Scientist: Which surface of the target does this antibody Fv cover?

Colleague: It covers two helices, the loops that follow them and an adjoining strand of a Spirochaetota protein containing a dinitrogenase iron-molybdenum cofactor biosynthesis domain. All structures and binding changes here are computed predictions, not measurements.

Scientist: The target sequence is: MIRAIATDDKLTVSKVFGRARYFAIFKGDDSEPTFLEGTYAAEHGAGTGAAALLAGQGVQEAIGPEFGPKAQEALIQVGIALTIAKAGTSFAELVQR

The starting Fv is: VH: EVKLEESGGGLVQPGGSMKLSCVASRFNFSYQIMNWVRQSPEKGLEWVAQIALEALSYATHYAESVKGRFTISRDDSKSSVYLQMNNLRAEDTGIYYCTGNNYENWGQGTLVTVSA VL: DIVMTQAAPSVPVTPGESVSISCRSSKSLLNEFGQAQLYWFLQRPGQSPQLLIYRLLFRNSGVPDRFSGSGSGTAFTLRISRVEAEDVGVYYCMQLLEPPYTFGAGTKLELK

Predicted structure:
């Protein structure tokens, strides 16, 4: 499974999904992530832009602190499942799940 | 691992009613759009219905062949999705699967037979 | 409704050979981001459908790299290199661009 975690510090879950500085992309359960620059600077549709970015990477699951309705709709349209994790949760905690 | 389990199928007369259930485990059900897909020898795989998340007001969509007769619903507290099927017809016969919006995980299916 | 056509109802194969399975759509499956919403499934005898390829190009977890997807906006191919006995079953394409979501009729892969 290819998973993306929204993050601002490359270590913990970000405060928001669509305006996150980065996405940590995990291929497989125990792989080290690669980091993608987020769509945080977009004037419009940051959540929609994030969904398109993740879909282009083959992401199947997005992990973030919450998802606004537009971000939810966009992720669902591209077939990405959503998972809530508290802002500030470490990647180590999420990997142990 | 993620598991989906359909239940509630069986034999029913034309014009009858039946309610299917799908229970999810190890799955964040409340954050998945859920679908029913059916399969028959005559029609193959056929998407039937979809129900959205709470943030999208649980919006529903149906295949034209079932619109007005079938109702999809969900109970997020029970990690469950349902399909109420009314005024059943022979062409509704098939195996009914539930699956999420990424179509990665499918249940085993539950058989519905509509026969006179 | 988008019609999905798999013209070949079956394809015979000898283990070790490569095969291609074709699918066509009645309209472009590209979304507003240029991503084709075309999925491939395998159904082995007595089993539920199993996701192989999503969004035209991506292999689902656990799917061997001998499976690959390719295509245009309306014409799609699933390629299976070095076919193994476990690859026997029915292969379905599916569009997820817009409701009603629709499947092809399936192509059965059979051993010679």
């Amino acid at each position: 499974m290819i998973r993306a975690i929204a993050t601002d510090d490359k270590l913990t879950v970000s405060k928001v999904f669509g305006r996150a500085r980065y996405f940590a992309i995990f291929k497989g359960d125990d792989s080290e992530p690669t980091f993608l620059e987020g769509t945080y600077a977009a004037e419009h549709g940051a959540g929609t832009g994030a969904a398109a970015l993740l879909a282009g990477q083959g992401v199947q699951e997005a992990i973030g602190p919450e998802f606004g309705p537009k971000a939810q709709e966009a992720l669902i349209q591209v077939g990405i499942a959503l998972t809530i994790a508290k802002a500030g949760t470490s990647f180590a905690e999420l990997v142990q799940r | 691992e993620v598991k989906l389990e359909e239940s509630g199928g069986g034999l029913v007369q034309p014009g009858g009613s039946m309610k299917l259930s799908c229970v999810a485990s190890r799955f964040n059900f409340s954050y998945q759009i859920m679908n029913w897909v059916r399969q028959s020898p005559e029609k193959g795989l056929e998407w039937v219905a979809q129900i959205a998340l709470e943030a999208l007001s649980y919006a529903t969509h149906y295949a034209e062949s079932v619109k007005g007769r079938f109702t999809i619903s969900r109970d997020d507290s029970k990690s469950s999705v349902y399909l109420q099927m009314n005024n059943l017809r022979a062409e509704d016969t098939g195996i009914y699967y539930c699956t999420g919006n990424n179509y990665e995980n499918w249940g085993q299916g539950t058989l519905v037979t509509v026969s006179a | 409704d988008i019609v999905m056509t798999q013209a070949a109802p079956s394809v015979p194969v000898t283990p070790g050979e490569s095969v291609s399975i074709s699918c066509r759509s009645s309209k472009s499956l590209l979304n507003e981001f240029g991503q084709a919403q075309l999925y491939w499934f395998l159904q082995r005898p007595g089993q539920s459908p199993q996701l192989l390829i999503y969004r035209l190009l991506f292999r689902n977890s656990g799917v061997p790299d001998r499976f690959s997807g390719s295509g245009s906006g309306t014409a799609f191919t699933l390629r299976i290199s070095r076919v193994e006995a476990e690859d026997v079953g029915v292969y379905y394409c599916m569009q997820l661009l817009e409701p009603p979501y629709t499947f092809g009729a399936g192509t059965k892969l059979e051993l010679k």

Numbering is sequential along each chain, not by an antibody scheme. Binder residues carry HC for heavy chain or LC for light chain, and unlabelled residues are the target's. Each variant builds on, and is compared with, the best design so far. What does LC Y54S do?

Colleague: Predicted affinity decreases sharply. The framework residue LC Tyr54 rests against Gly58 and Gln60 and hydrogen-bonds to the Gly58 backbone. Serine is probably too short to reach this loop, and the variant cannot be placed reliably.

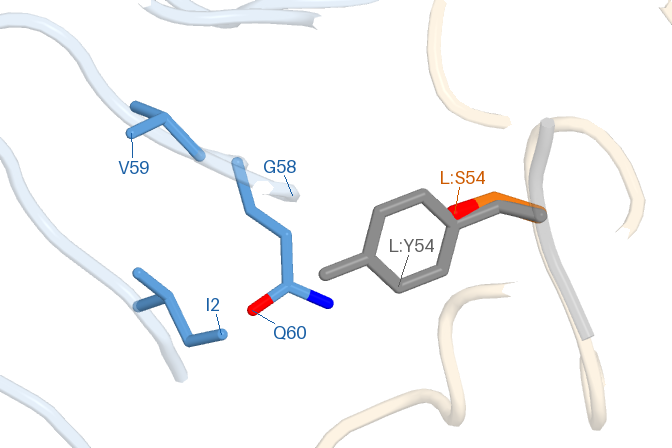
LC Y54S is shown near Gly58, Val59 and Gln60, with the old side chain gray, the new one orange and target residues blue. In every panel, a dashed line is a polar contact in that particular model; the description keeps to bonds found in a majority of the models.

Scientist: What about HC Y31F with HC L53Y?

Colleague: The pair is computed to be unfavorable. HC Tyr31 in CDR-H1 lies on Leu82 and Ile84 of the strand, and HC Leu53 in CDR-H2 meets the helical Ile76. The new pose is uncertain, so either the lost hydroxyl or the added bulk could be responsible.

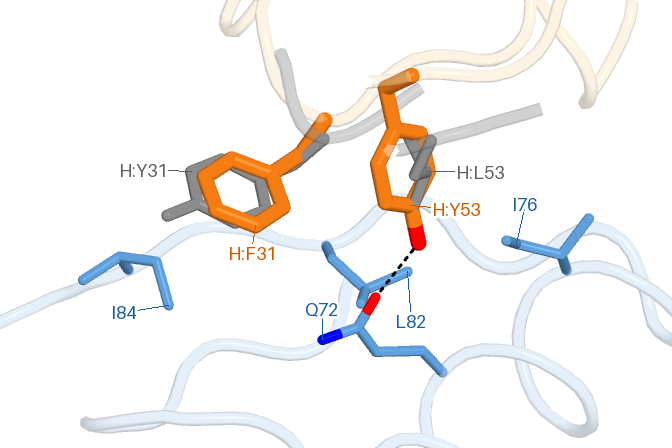
HC Y31F and HC L53Y appear with Gln72, Ile76, Leu82 and Ile84.

Scientist: And HC A55S with LC Q35F?

Colleague: That is a predicted gain, and both mutations carry forward. HC Ala55 only grazes Pro69 and Gln72, whereas serine hydrogen-bonds to Gln72. In CDR-L1, LC Phe35 gives up glutamine's bond to the Ala52 backbone and covers Ala52, Ala55 and Gly56, small helix residues that plausibly leave room for a ring. LC Phe33 also gains contact with Ala74, Gln77 and Val78. Neither mutation can be credited alone.

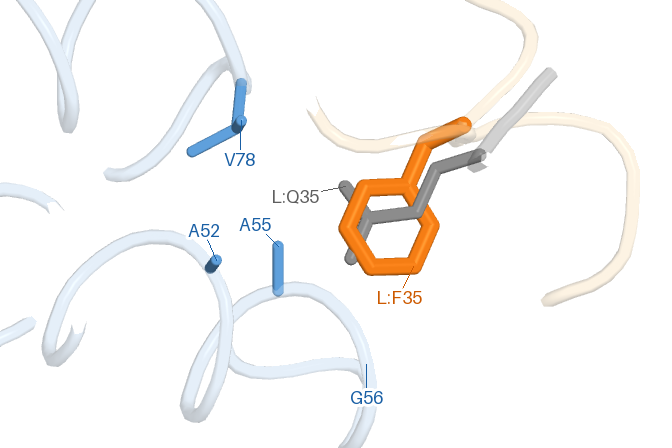
LC Q35F is shown beside Ala52, Ala55 and Gly56.

Scientist: How do HC N102I and LC Y54I fare?

Colleague: They are predicted to be very damaging. HC Asn102 in CDR-H3 bonds to the Gln60 backbone, while isoleucine only packs against Met1, Gln60, Ile80 and Ala81. LC Ile54 still touches Gln60 but loses Gly58. The added packing and a new bond from HC Glu104 to Gln60 apparently cannot replace the backbone hydrogen bonds.

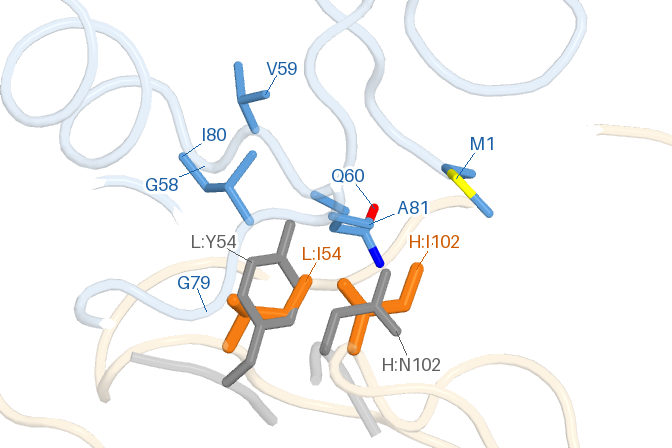
HC N102I and LC Y54I appear with Met1, Gly58, Gln60, Ile80 and Ala81.

Scientist: What happens with LC R55F and LC F58S?

Colleague: There is a large predicted loss. In CDR-L2, LC Arg55 bonds to the backbones of Ala55, Val59 and Val78, and LC Phe58 lies over Gln57 and Gly58. No dependable pose emerges, but phenylalanine cannot donate arginine's hydrogen bonds, and serine offers little packing surface.

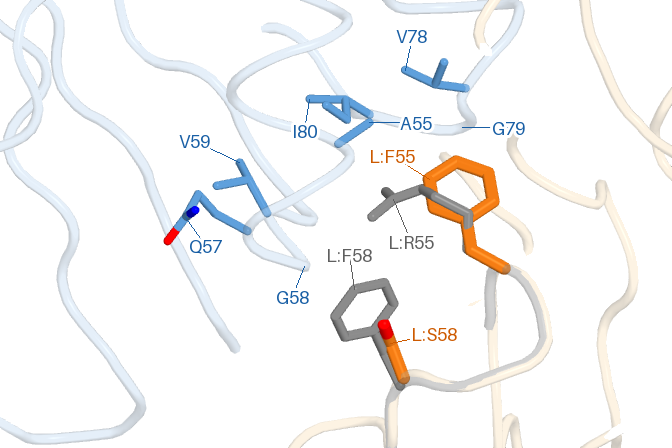
LC R55F and LC F58S are laid onto the earlier pose near Ala55, Gln57, Gly58, Val59 and Val78.

Scientist: What about HC Y31H with LC F33E?

Colleague: Predicted affinity falls steeply, and the binding arrangement becomes unclear. The mutations replace the tyrosine on Leu82 and Ile84 and the phenylalanine among Thr48, Ala52, Ala74, Gln77 and Val78. A charge in that largely nonpolar patch between the helices is probably costly, though histidine may contribute.

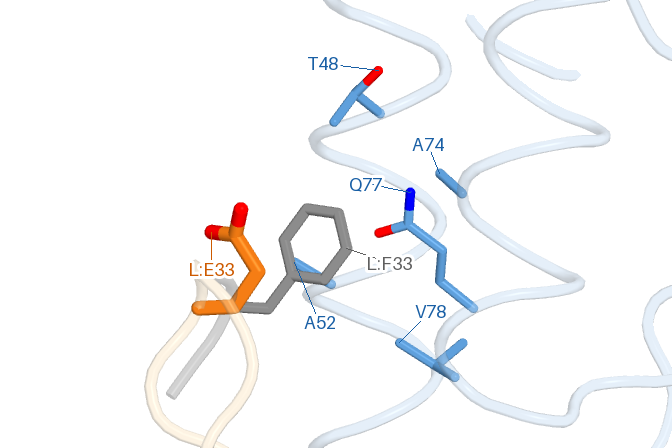
LC F33E is laid onto the earlier pose among Thr48, Ala52, Ala74, Gln77 and Val78.

Scientist: And HC I33Q with LC N60Q?

Colleague: They are predicted to be tolerated, with essentially no change, and are not kept. HC Gln33 preserves the contact with Ile76, and LC Gln60 preserves the bond to target Gln60. Elsewhere, new hydrogen bonds to Thr83, Gln60 and Gly79 may offset lost packing on Ala74, Gln77 and Val78.

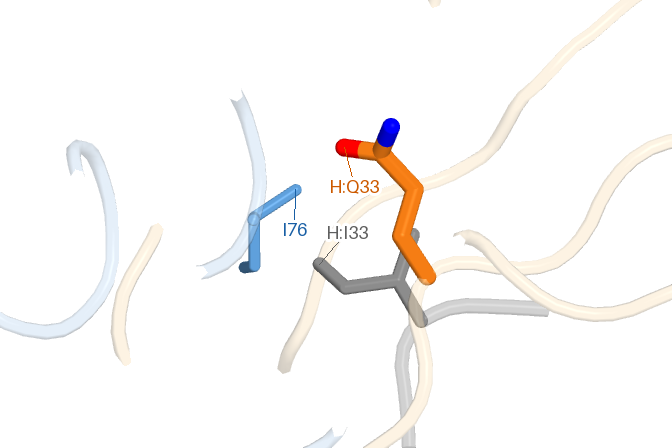
HC I33Q is shown beside Ile76.

Scientist: How about HC Y31D with HC L53F?

Colleague: Predicted affinity decreases. HC Asp31 touches Ile84 and bonds to its backbone but loses Leu82, while HC Phe53 trades a marginal contact with Gln72 for one with Leu82. Covering the strand's hydrophobic side chains may be worth more than the new bond.

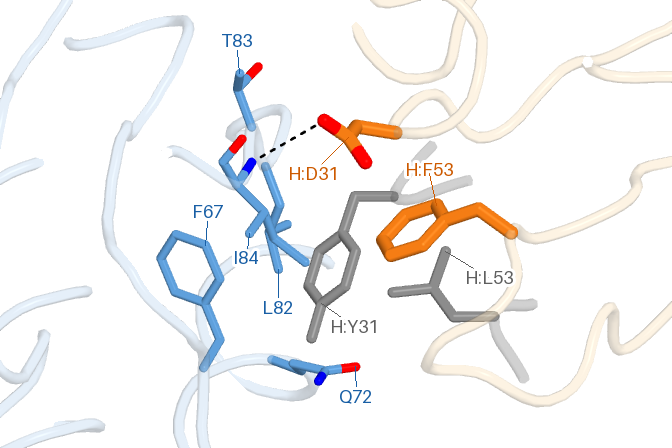
HC Y31D and HC L53F appear with Gln72, Leu82 and Ile84.

Scientist: What do HC N28Y and HC L53E do?

Colleague: They are computed to be strongly unfavorable. HC Tyr28 packs against Thr83, which asparagine hardly reaches. HC Glu53 stays peripheral like the leucine, skimming Gln72 and Ile76, and LC Phe33 loses Gln77. These small shifts do not explain so large a loss.

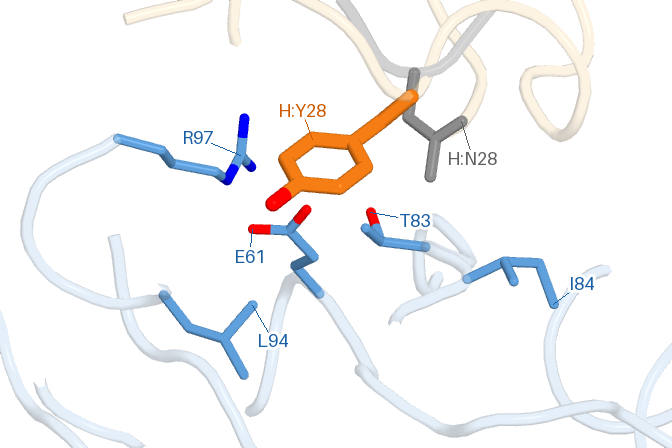
HC N28Y is shown with Glu61, Thr83, Ile84, Leu94 and Arg97.

Scientist: And LC R55S?

Colleague: It is predicted to be very harmful, and no trustworthy pose results. This variant isolates the arginine, whose long side chain bonds to backbone near the ends of both helices. Serine presumably cannot bridge them.

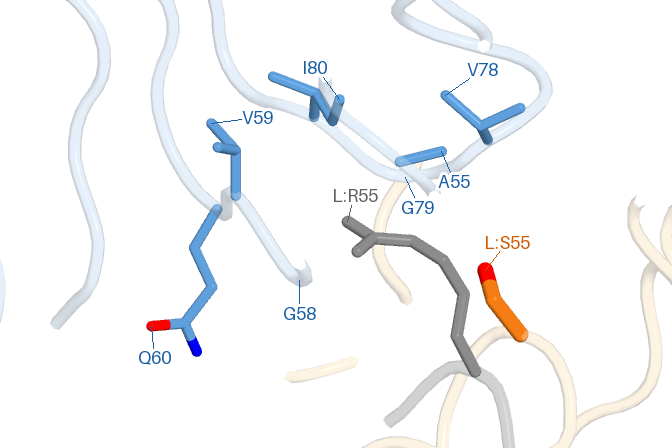
LC R55S appears with Ala55, Val59 and Val78.

Scientist: What about HC Y31N with LC R55Y?

Colleague: The predicted loss is large, and the placement is again doubtful. Asparagine offers Leu82 and Ile84 less surface than HC Tyr31 does. LC Tyr55 has bulk and a hydroxyl, but likely cannot reproduce arginine's spread of hydrogen bonds.

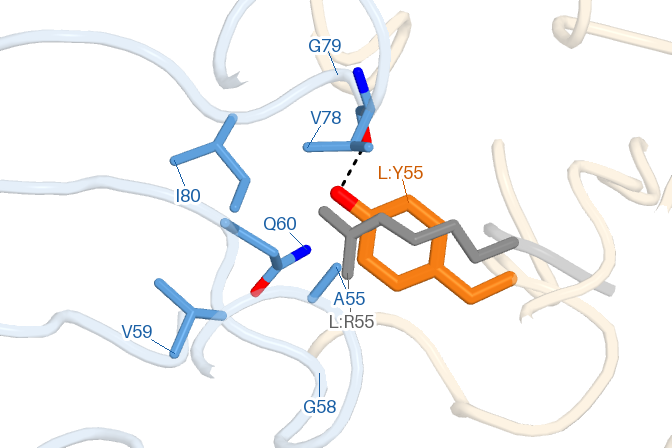
LC R55Y is shown near Ala55, Val59 and Val78.

Scientist: How do HC N28S and HC I33P fare?

Colleague: Together they are predicted to be helpful, and both stay. HC Ser28 packs against Thr83, which asparagine only brushes, and HC Pro33 keeps isoleucine's contact with Ile76. HC Asn101 gains packing on Ile76, while LC Phe33 loses Gln77. A smaller residue and a stiffer backbone may seat CDR-H1 better, but their effects cannot be separated.

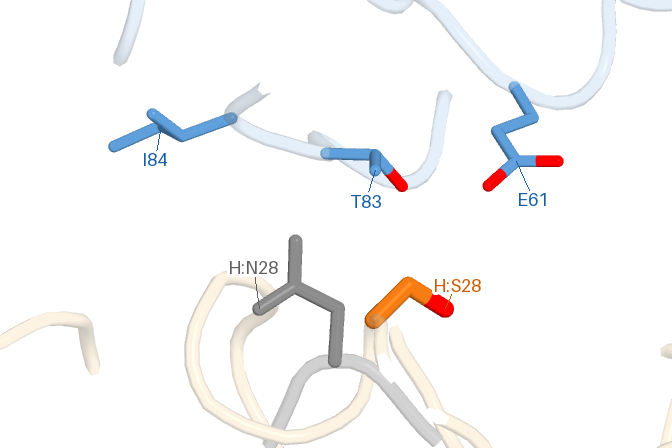
HC N28S appears beside Glu61, Thr83 and Ile84.

Scientist: And HC F27L with HC N102Y?

Colleague: That pair is predicted to be harmful. HC Phe27 has no stable target contact, and leucine scarcely reaches Arg97. HC Tyr102 rests on Met1 and Ala81 but forfeits the Gln60 backbone bond. HC Asn101 loses its Ile76 packing and Ile80 backbone bond, although HC Tyr31 gains a backbone bond with Leu82. Disturbed hydrogen bonding in CDR-H3 is a plausible cause.

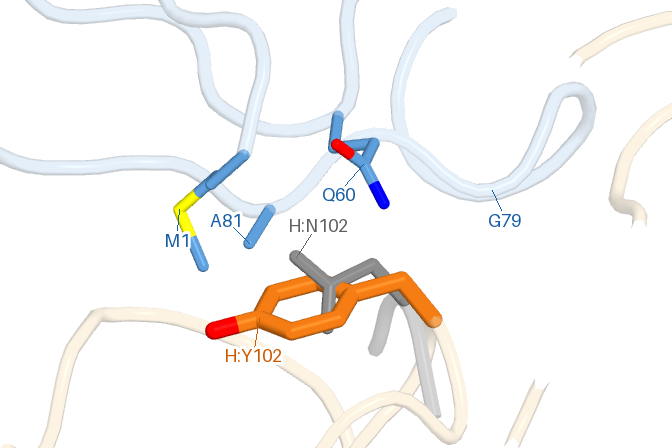
HC N102Y is shown with Met1, Gln60, Gly79 and Ala81.

Scientist: What happens with HC Y31W and HC Q32W?

Colleague: Predicted affinity decreases. HC Trp31 adds Phe67 and Gln72 to tyrosine's contacts. HC Trp32 packs against Ala81 and bonds to the Leu82 backbone, where glutamine makes only faint contact. However, HC Asn101 loses its Ile76 packing and LC Arg55 its bond to Ala55, so the bulky rings may displace other parts of the interface.

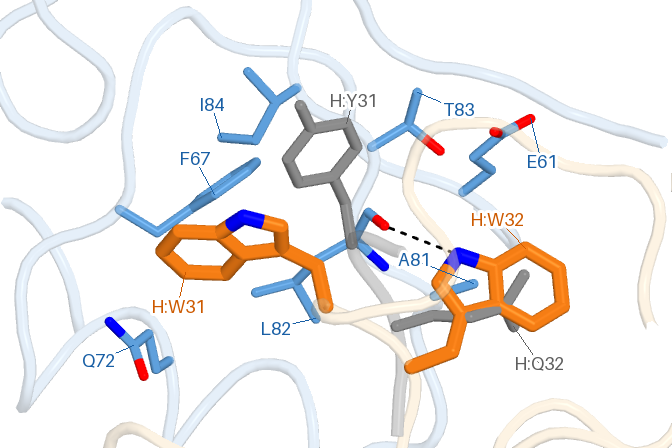
HC Y31W and HC Q32W appear with Phe67, Gln72, Ala81, Leu82 and Ile84.

Scientist: What about HC Q32N?

Colleague: It is computed to be favorable and is kept. The shorter amide turns glutamine's glancing contacts into packing on Ala81 and a bond to the Leu82 backbone. HC Ser28 also gains a bond to the Ile84 backbone, and HC Asn102 packs against Ala81. Asparagine seems to fit the strand without tryptophan's bulk.

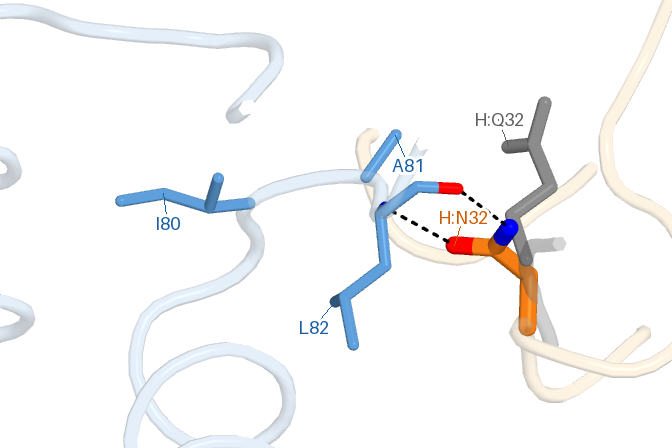
HC Q32N is shown beside Ile80, Ala81 and Leu82.

Scientist: How do HC L53I and LC Q37M fare?

Colleague: Predicted affinity increases, and both are kept. HC Ile53 adds Gln72 to leucine's contact with Ile76. LC Met37 loses glutamine's bond to the Gln77 backbone but stays on the nonpolar Val78. HC Tyr31, HC Ser55 and HC Leu56 gain packing on Gln72, Pro69 and Ile76, respectively, suggesting that the pair gives a closer fit along this helix.

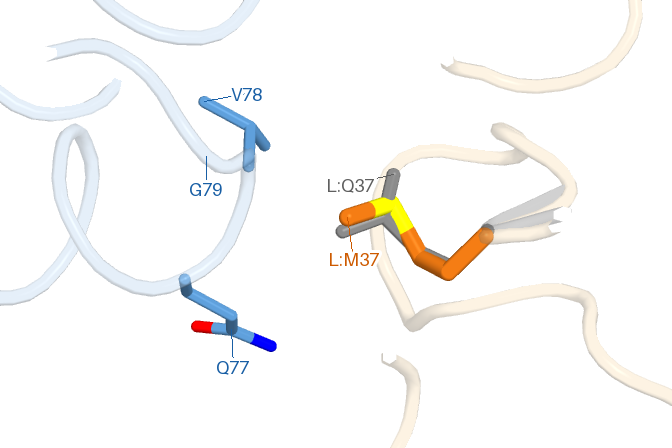
LC Q37M appears with Gln77, Val78 and Gly79.

Scientist: Which design is best overall?

Colleague: That one, with a large predicted gain over the start and a confidently modelled interface. It carries HC N28S, HC Q32N, HC I33P, HC L53I, HC A55S, LC Q35F and LC Q37M.

Its sequence is: VH: EVKLEESGGGLVQPGGSMKLSCVASRFSFSYNPMNWVRQSPEKGLEWVAQIAIESLSYATHYAESVKGRFTISRDDSKSSVYLQMNNLRAEDTGIYYCTGNNYENWGQGTLVTVSA VL: DIVMTQAAPSVPVTPGESVSISCRSSKSLLNEFGFAMLYWFLQRPGQSPQLLIYRLLFRNSGVPDRFSGSGSGTAFTLRISRVEAEDVGVYYCMQLLEPPYTFGAGTKLELK

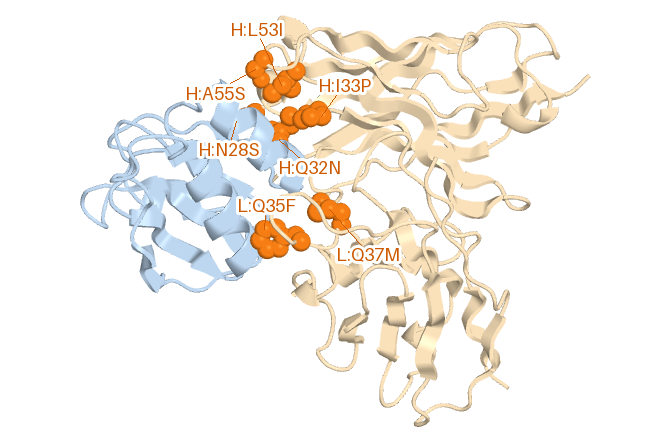
The final complex shows the target in pale blue, the binder in pale orange and the changed side chains as orange spheres.

Scientist: So what does this target want from a binder?

Colleague: The predictions favor side chains that hydrogen-bond to its exposed backbone. Single mutations support LC Arg55 at the helix ends, LC Tyr54 at Gly58 and a short amide, HC Asn32, at Leu82. HC Ser28, HC Asn101 and HC Asn102 make similar bonds.

Paired mutations give less certain support for aromatic packing by LC Phe33, LC Phe35 and HC Tyr31, for nonpolar HC Pro33, HC Ile53 and LC Met37 around Ile76 and Val78, and for a small hydroxyl, HC Ser55, at Gln72. The predictions disfavor replacing LC Arg55 or LC Tyr54 and, more tentatively, putting acids at LC 33 or HC 53, crowding CDR-H1 with tryptophans, or trading the backbone bond of HC Asn102 for bulk.